# Editing a minibinder against 2-(R)-hydroxypropyl-CoM dehydrogenase

The target, from Nitrospinota: MRLENKTVIITGGGTGIGLACAERFQKEGARLALFGRRKDPLEAAARRLGANVLAVPGDITKEEDVDRLIEITLKQFGQIDVLVNNAGTLGGGALHETPNDMWDQVLDINLRGLFLLTRRVLAHMVERKSGSLVHISSILGLVAVPQTGAYNVSKGALNQLSRSIAVEYGPMNIRSNAVCPGMVETDMTEELRGNAELMEDWKEHYYPLRRFAKAEEIANACLFLASDESSFITGTLLPVDGGFTAM

The starting 70-residue binder: SKEKEEKIQKLKDLRKEIQKQQYEWYRLGYDEGYTPDDLYDDYGLDPDEQDNFPFILLLLQRLIERLEAE

Predicted structure:
Amino acid sequence: MRLENKTVIITGGGTGIGLACAERFQKEGARLALFGRRKDPLEAAARRLGANVLAVPGDITKEEDVDRLIEITLKQFGQIDVLVNNAGTLGGGALHETPNDMWDQVLDINLRGLFLLTRRVLAHMVERKSGSLVHISSILGLVAVPQTGAYNVSKGALNQLSRSIAVEYGPMNIRSNAVCPGMVETDMTEELRGNAELMEDWKEHYYPLRRFAKAEEIANACLFLASDESSFITGTLLPVDGGFTAM
Amino acid sequence: SKEKEEKIQKLKDLRKEIQKQQYEWYRLGYDEGYTPDDLYDDYGLDPDEQDNFPFILLLLQRLIERLEAE
């Protein structure tokens, strides 16, 4: 089992890519602390995944909730080996029309909150001289599209935070890497698949693999970067995008 | 041709509708304090779907542009 005896914190672990990571990591023997704002989905995920999975409700932008997450995780599992930073929010619109409150919220959740948690996890990993951080970024942190300025900025900043951690903490045997997903299958993408001309245009011009990712495929990349199999990989920005950014 | 022009207009209408949905989600965020988890819990809006909106809008725009250039 690729994560046997490893303790992993996953933010946003109750839904989407975060839940897919929790499912995949649990199958590999990980002990998990799932962090998210909504208690019921988080506890439901933890119950379904089994005895070595904790649900820790909280808000990543609140230092007291971050501190409590660390305390509970260390009390229950004794160590933190991996952090999966997955919590985030969408922001958009033209930059000149972006309300201050939306700009502040996107950066507060996608960057400042992640930093608060990352700082506490790093302090622990420095003492242990061991750790792996996996940041769920986006290909929008690598390239830009119109009308996503606040989101793009937050994901670009996350990519640089990851690189900064890799460079600074590599001597402490701590790795930091970002996974940069493209489009992932959802109800909307399933609905749009009924538009044959749109789908053919997308496949022809954007997606060498001629499909969108499943959440499990993002989780598989996260697993590799979390595990000792990637022991010489740090500071990478790994697109998991079906070839979108290769063109 | 008329058939091509009608196709382009349908794609423009679709793009406009999707963008309108995206703006409503943003408004809930900055006006009402909703997070992606809140939107999922209260409105059923999948966090992964929220991340897809920029790509969907881009790809529709590019298809429209290619059809107009033909």

The binder's third helix lies along a largely nonpolar target surface that includes I139, L140, M183 and W202. Its second helix brings acidic side chains to target R37 and R38, and its first reaches target L90 and M102.

All structures here are models, and every binding outcome is a prediction drawn from them. Edits are always in the binder, and each design is compared with the current lead, initially the starting sequence.

## L58I and L67F

Q: What do these two nonpolar swaps in helix 3 do?

A: The calculation disfavors them. L58 rests on target V145, while L67 only grazes target E197. The variant has no reliable pose, leaving the cause open.

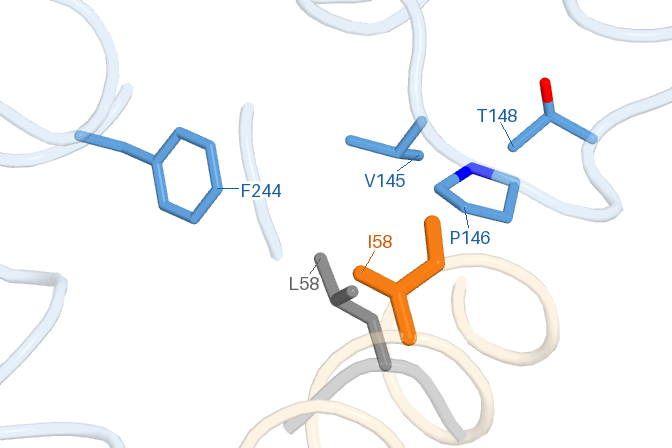
L58I near target V145 and P146, with the old side chain gray, the new one orange and target residues blue. Here and below, any dashes link polar atoms that lie close in one sampled model; only those that persist from model to model count as bonds in the text.

## Y40Q and L67H

Q: How do polar residues fare here in helices 2 and 3?

A: The design ranks lower and cannot be placed with confidence. Glutamine may miss the packing that the Y40 ring makes against target T15, though L67H could also contribute.

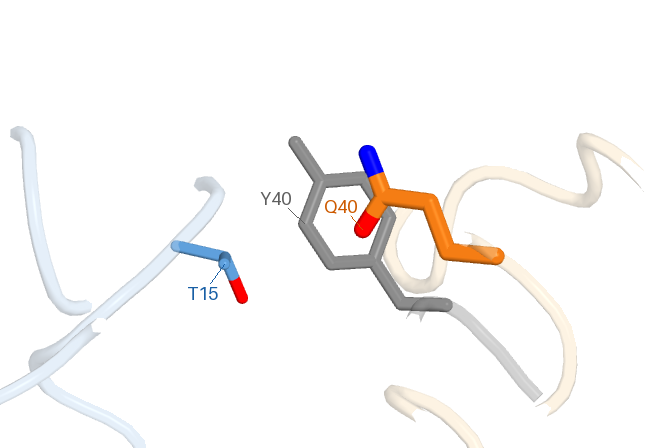
Y40Q beside target T15.

## Q19N, G33D, Y40A and N52H

Q: What follows from editing all three helices and a loop?

A: A predicted loss, with no dependable pose. Q19 and G33 scarcely reach the target, but Y40 touches its T15, and N52 hydrogen-bonds to its T186 and V184 backbone. Alanine may be too small, or histidine too bulky.

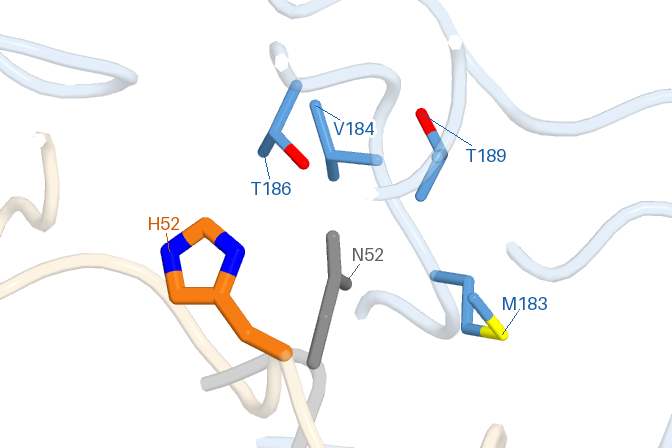
N52H, laid onto the earlier design's pose, near target M183, V184 and T186.

## E49L and F55T

Q: What if helix 3 gains a leucine and gives up a ring?

A: This is expected to reduce affinity, and the pose becomes uncertain. E49 lies against target T186 and M188, and F55 against target I139, L140 and M183. Small, polar threonine may fill that greasy pocket poorly.

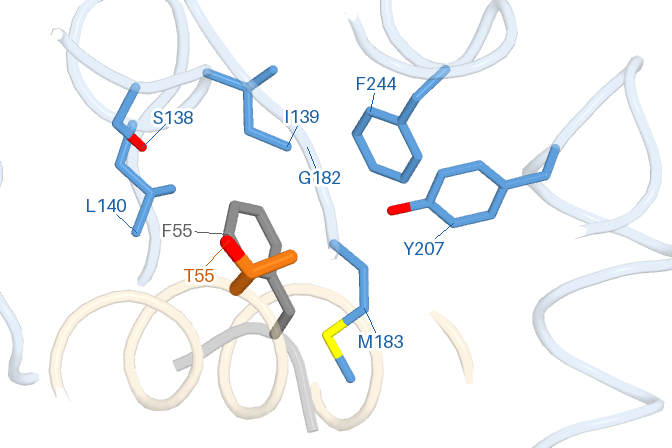
F55T among target I139, L140 and M183.

## Y23I and D41Y

Q: Does moving a tyrosine from helix 1 to helix 2 matter?

A: The ranking is essentially unchanged, so the lead stays. Neither residue at 23 makes steady contact. Y41 trades a salt bridge with target R38 for packing on target T15, R38 and P41 and a hydrogen bond to the target's G14 backbone. Binder D51 loses its bond to target Y151, so the changes may cancel.

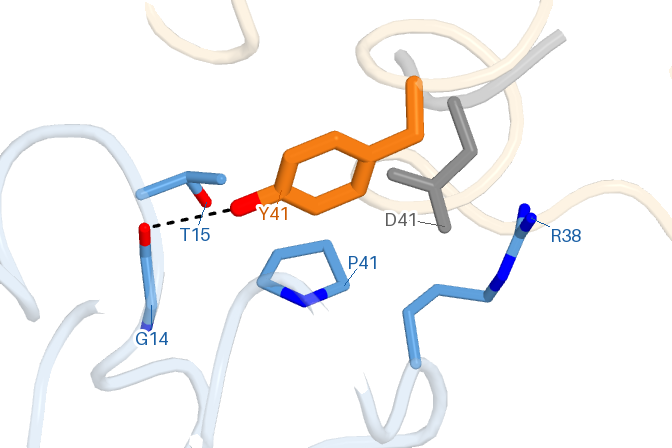
D41Y near target G14, T15, R38 and P41.

## D42G and F55Y

Q: How do glycine in helix 2 and an added hydroxyl in helix 3 fare?

A: They rank lower, without a trustworthy pose. D42 only brushes target R38, but glycine can loosen a helix. The tyrosine hydroxyl may also be unwelcome near target I139 and M183.

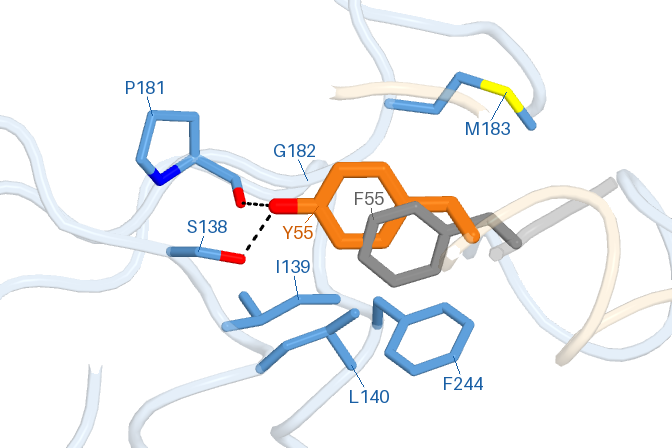
F55Y among target I139, L140 and M183.

## R66Q

Q: What happens when this charge near the end of helix 3 goes?

A: The edit is disfavored by the calculation, and no clear pose emerges. R66 forms a salt bridge with target D201, lies against target H205 and hydrogen-bonds to target Y206. Shorter, neutral glutamine cannot supply the salt bridge, a likely explanation.

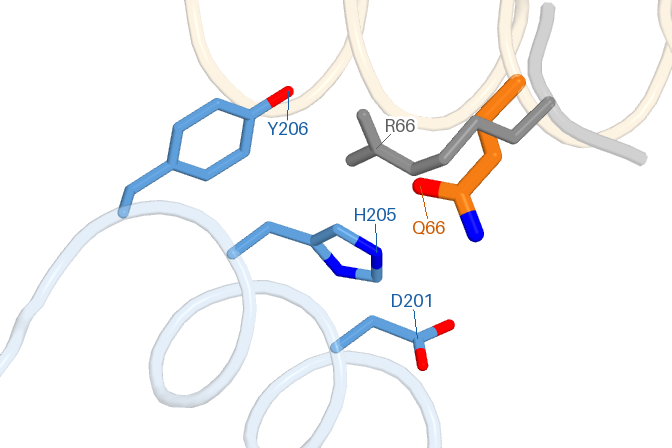
R66Q near target D201, H205 and Y206.

## L14I and L63K

Q: What comes of isoleucine in helix 1 and lysine in helix 3?

A: A predicted loss, with placement uncertain. L14 hardly meets target L192, whereas L63 sits against target L198 and D201. Lysine may cover that leucine poorly despite the nearby acids, but L14I could share the blame.

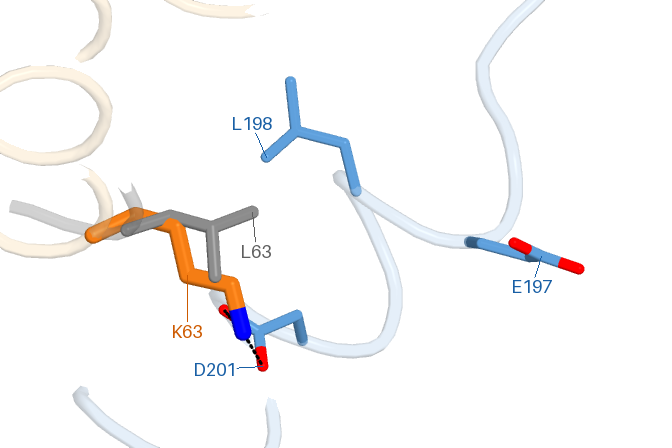
L63K near target E197, L198 and D201.

## L63Y

Q: How does tyrosine fare at the same position?

A: It is expected to enhance affinity and becomes the current lead. Y63 keeps leucine's contacts with target L198 and D201 and extends to target E197, while binder L59 gains contact with target F244. The broad ring probably covers this surface more fully.

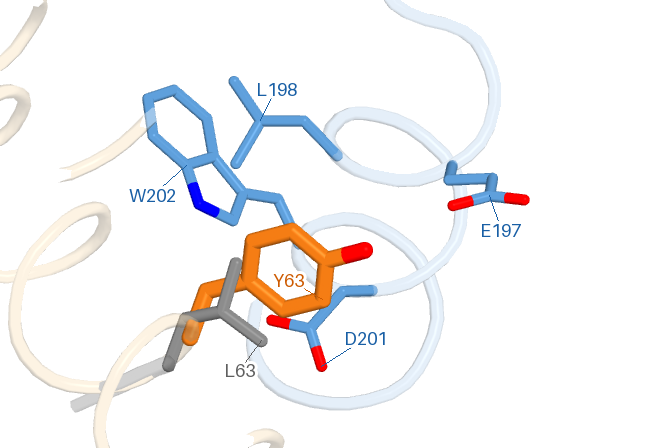
L63Y near target E197, L198 and D201.

## P54D

Q: What does an acid in place of this helix 3 proline do?

A: It ranks lower, and the model cannot settle on a pose. P54 nestles against target L140 and T148, where burying a charge is probably costly. Losing proline's rigidity may matter too.

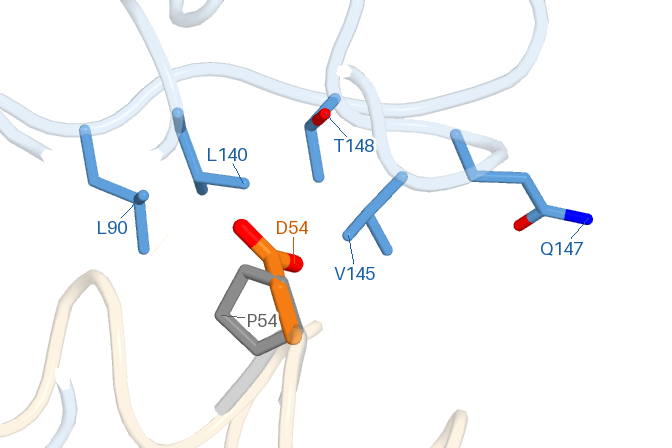
P54D near target L140 and T148.

## D41Y and E49D

Q: What happens when Y41 returns alongside a shorter acid in helix 3?

A: The calculation favors the pair, and both carry forward. Y41 again meets target G14, T15, R38 and P41. D49 keeps a hydrogen bond to target T186 but loses one to the target's M188 backbone, while binder D46 gains contact with target T186. D41Y was earlier part of a neutral result on another background, so credit stays unassigned.

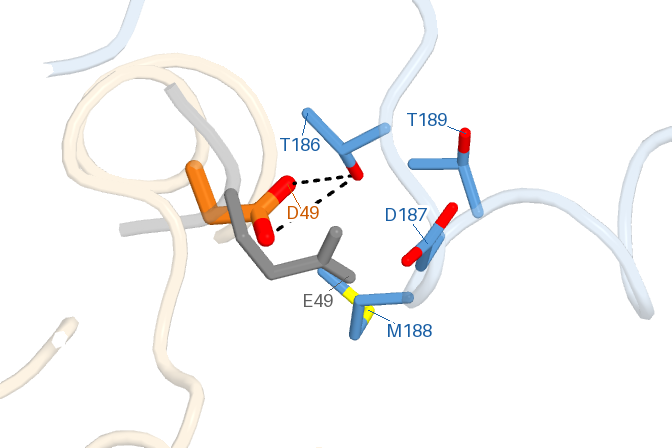
E49D near target T186 and M188.

## T35S and N52D

Q: How do these conservative edits in the loop and helix 3 fare?

A: They bring a large predicted loss. S35 still touches target R37. D52 retains target M183 and the V184 backbone bond but loses target T189, and binder D51 loses its bond to target S138. These small shifts hardly explain the drop, though a buried charge beside D51 might.

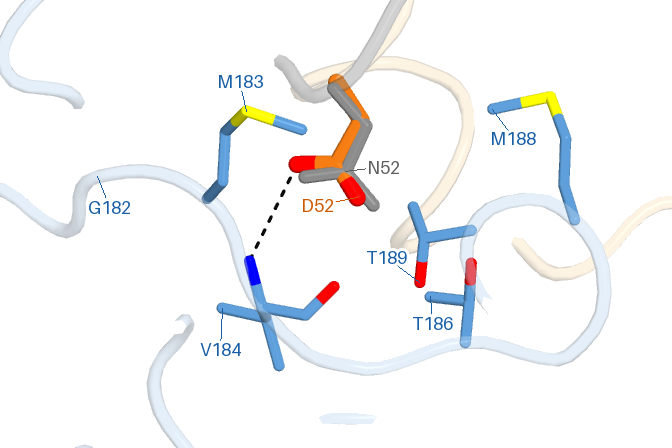
N52D near target M183, V184 and T189.

## Q22Y, Y30A, P36A and L58F

Q: What comes of adding two rings and two alanines across the helices?

A: The design ranks higher and takes the lead. Y22 reaches target L90 and G92, where glutamine had no steady contact. A30 gives up target P99 and D101 but touches target M102 and Q105. A36 forms a backbone hydrogen bond with target G88, plausibly using the NH that proline lacks. F58 extends from target V145 to P146 and Y206. Any of these could drive the gain.

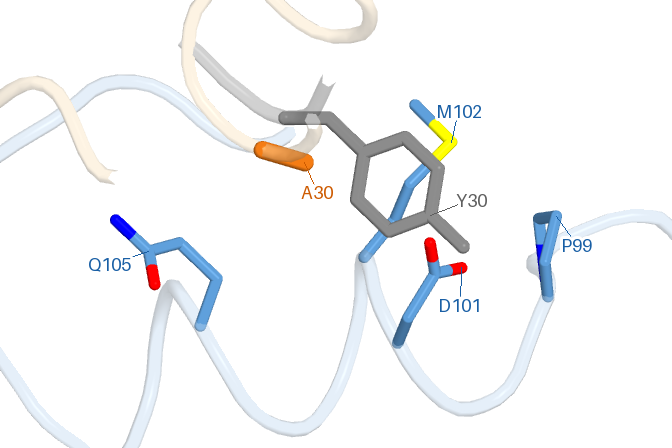
Y30A near target P99, D101, M102 and Q105.

## F55L and L59M

Q: What do these neighboring nonpolar swaps in helix 3 do?

A: They give a predicted gain, and both are kept. L55 holds target I139, M183 and F244, releasing target L140 and V145. M59 adds target M183 and Y207 to leucine's contacts with target W202 and Y206. The pair may fit the shared pocket better.

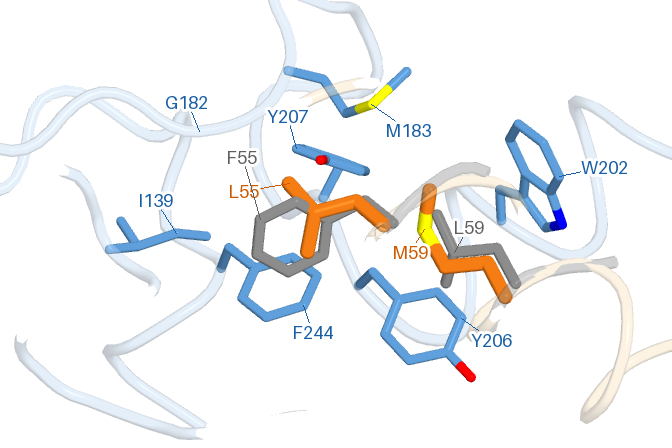
F55L and L59M among target I139, M183, W202 and Y206.

## Y26A and D37E

Q: What if helix 1 loses a ring and helix 2 gains a longer acid?

A: This is favored by the calculation and becomes the current lead. Y26 touched target L90, G91, G92, M102 and V106, of which alanine keeps only G91. E37 stays against target G12, and its hydrogen bond moves from target T15 to the G14 backbone. The contacts do not explain the gain.

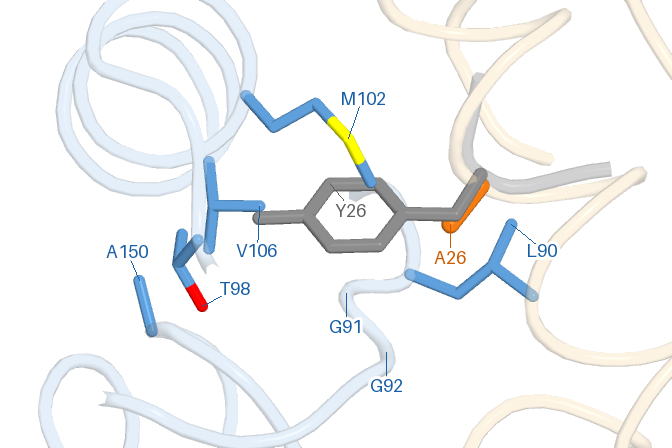
Y26A near target L90, G91 and M102.

## R27Y, D38Q, D49N and M59W

Q: What follows from removing three charges and enlarging position 59?

A: Affinity is expected to fall sharply, and no convincing pose remains. The edits remove salt bridges from R27 to target D101 and from D38 to target R37 and R38. They also alter D49, which bonds to target T186, and tryptophan may crowd target W202 and Y206. The causes cannot be separated.

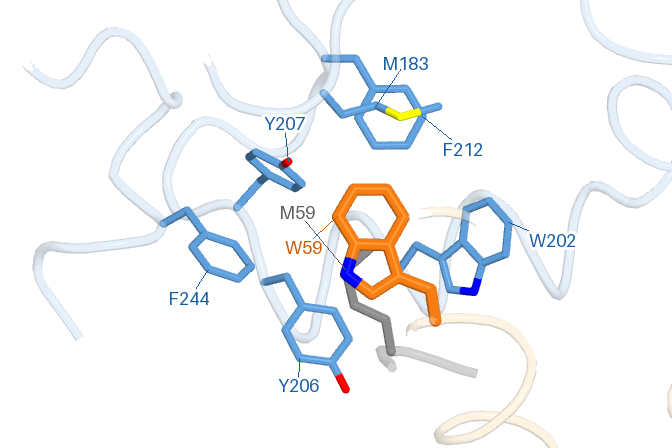
M59W among target M183, W202, Y206 and Y207.

## Y34S and M59L

Q: How does a loop serine fare with leucine restored at 59?

A: The predicted result is level, and the lead stands. S34 preserves the hydrogen bond to target T89, which uses the binder's backbone. L59 keeps target W202 and Y206 but loses target M183 and Y207, suggesting that methionine's extra reach is not essential.

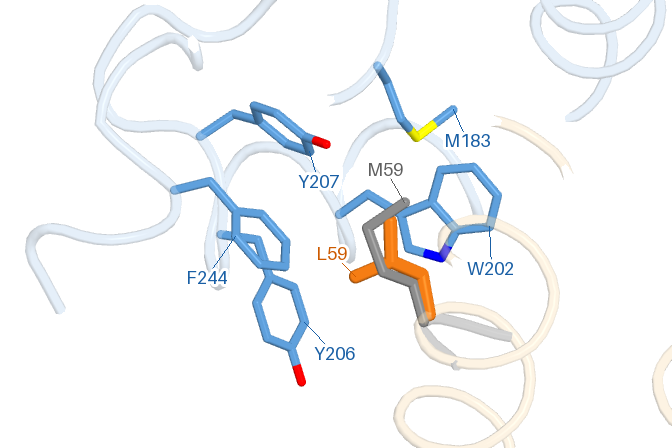
M59L among target M183, W202, Y206 and Y207.

## What this target wants

The best design is the lead established by Y26A and D37E, and its predicted binding ranks far above the start.

Its sequence: SKEKEEKIQKLKDLRKEIQKQYYEWARLGADEGYTAEDLYYDYGLDPDDQDNFPLILFMLQRYIERLEAE

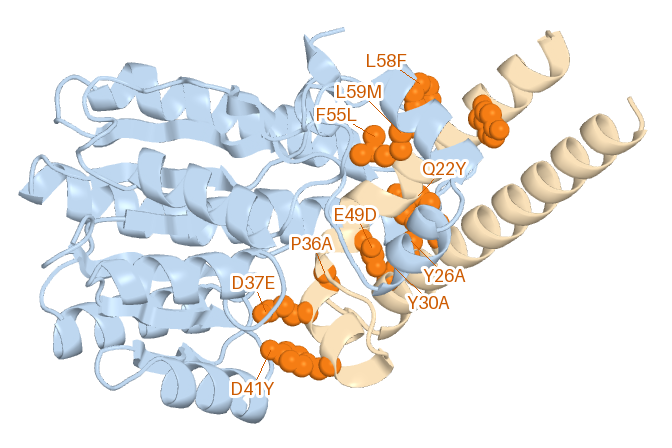
The final complex, with the target pale blue, the binder pale orange and side chains that differ from the start as orange spheres.

The predictions favor a nonpolar face on binder helix 3: proline at 54, leucine at 55, phenylalanine at 58, and methionine or leucine at 59. These cover the target from I139 and L140 to W202 and Y206. Single edits give the firmest evidence, supporting tyrosine at 63, arginine at 66 opposite target D201, and proline over aspartate at 54.

Evidence elsewhere comes from combined edits. Favored designs keep binder D49, D51 and N52 for hydrogen bonds, and R27 and D38 for salt bridges. They also carry Y22, Y41 and E37, with alanines at 26, 30 and 36.

The predictions argue against charge at binder positions 52, 54 and 63, hydroxyl-bearing residues at 55, tryptophan at 59 and removal of the Y40 ring. Apart from P54D, each of these was tried only alongside other edits.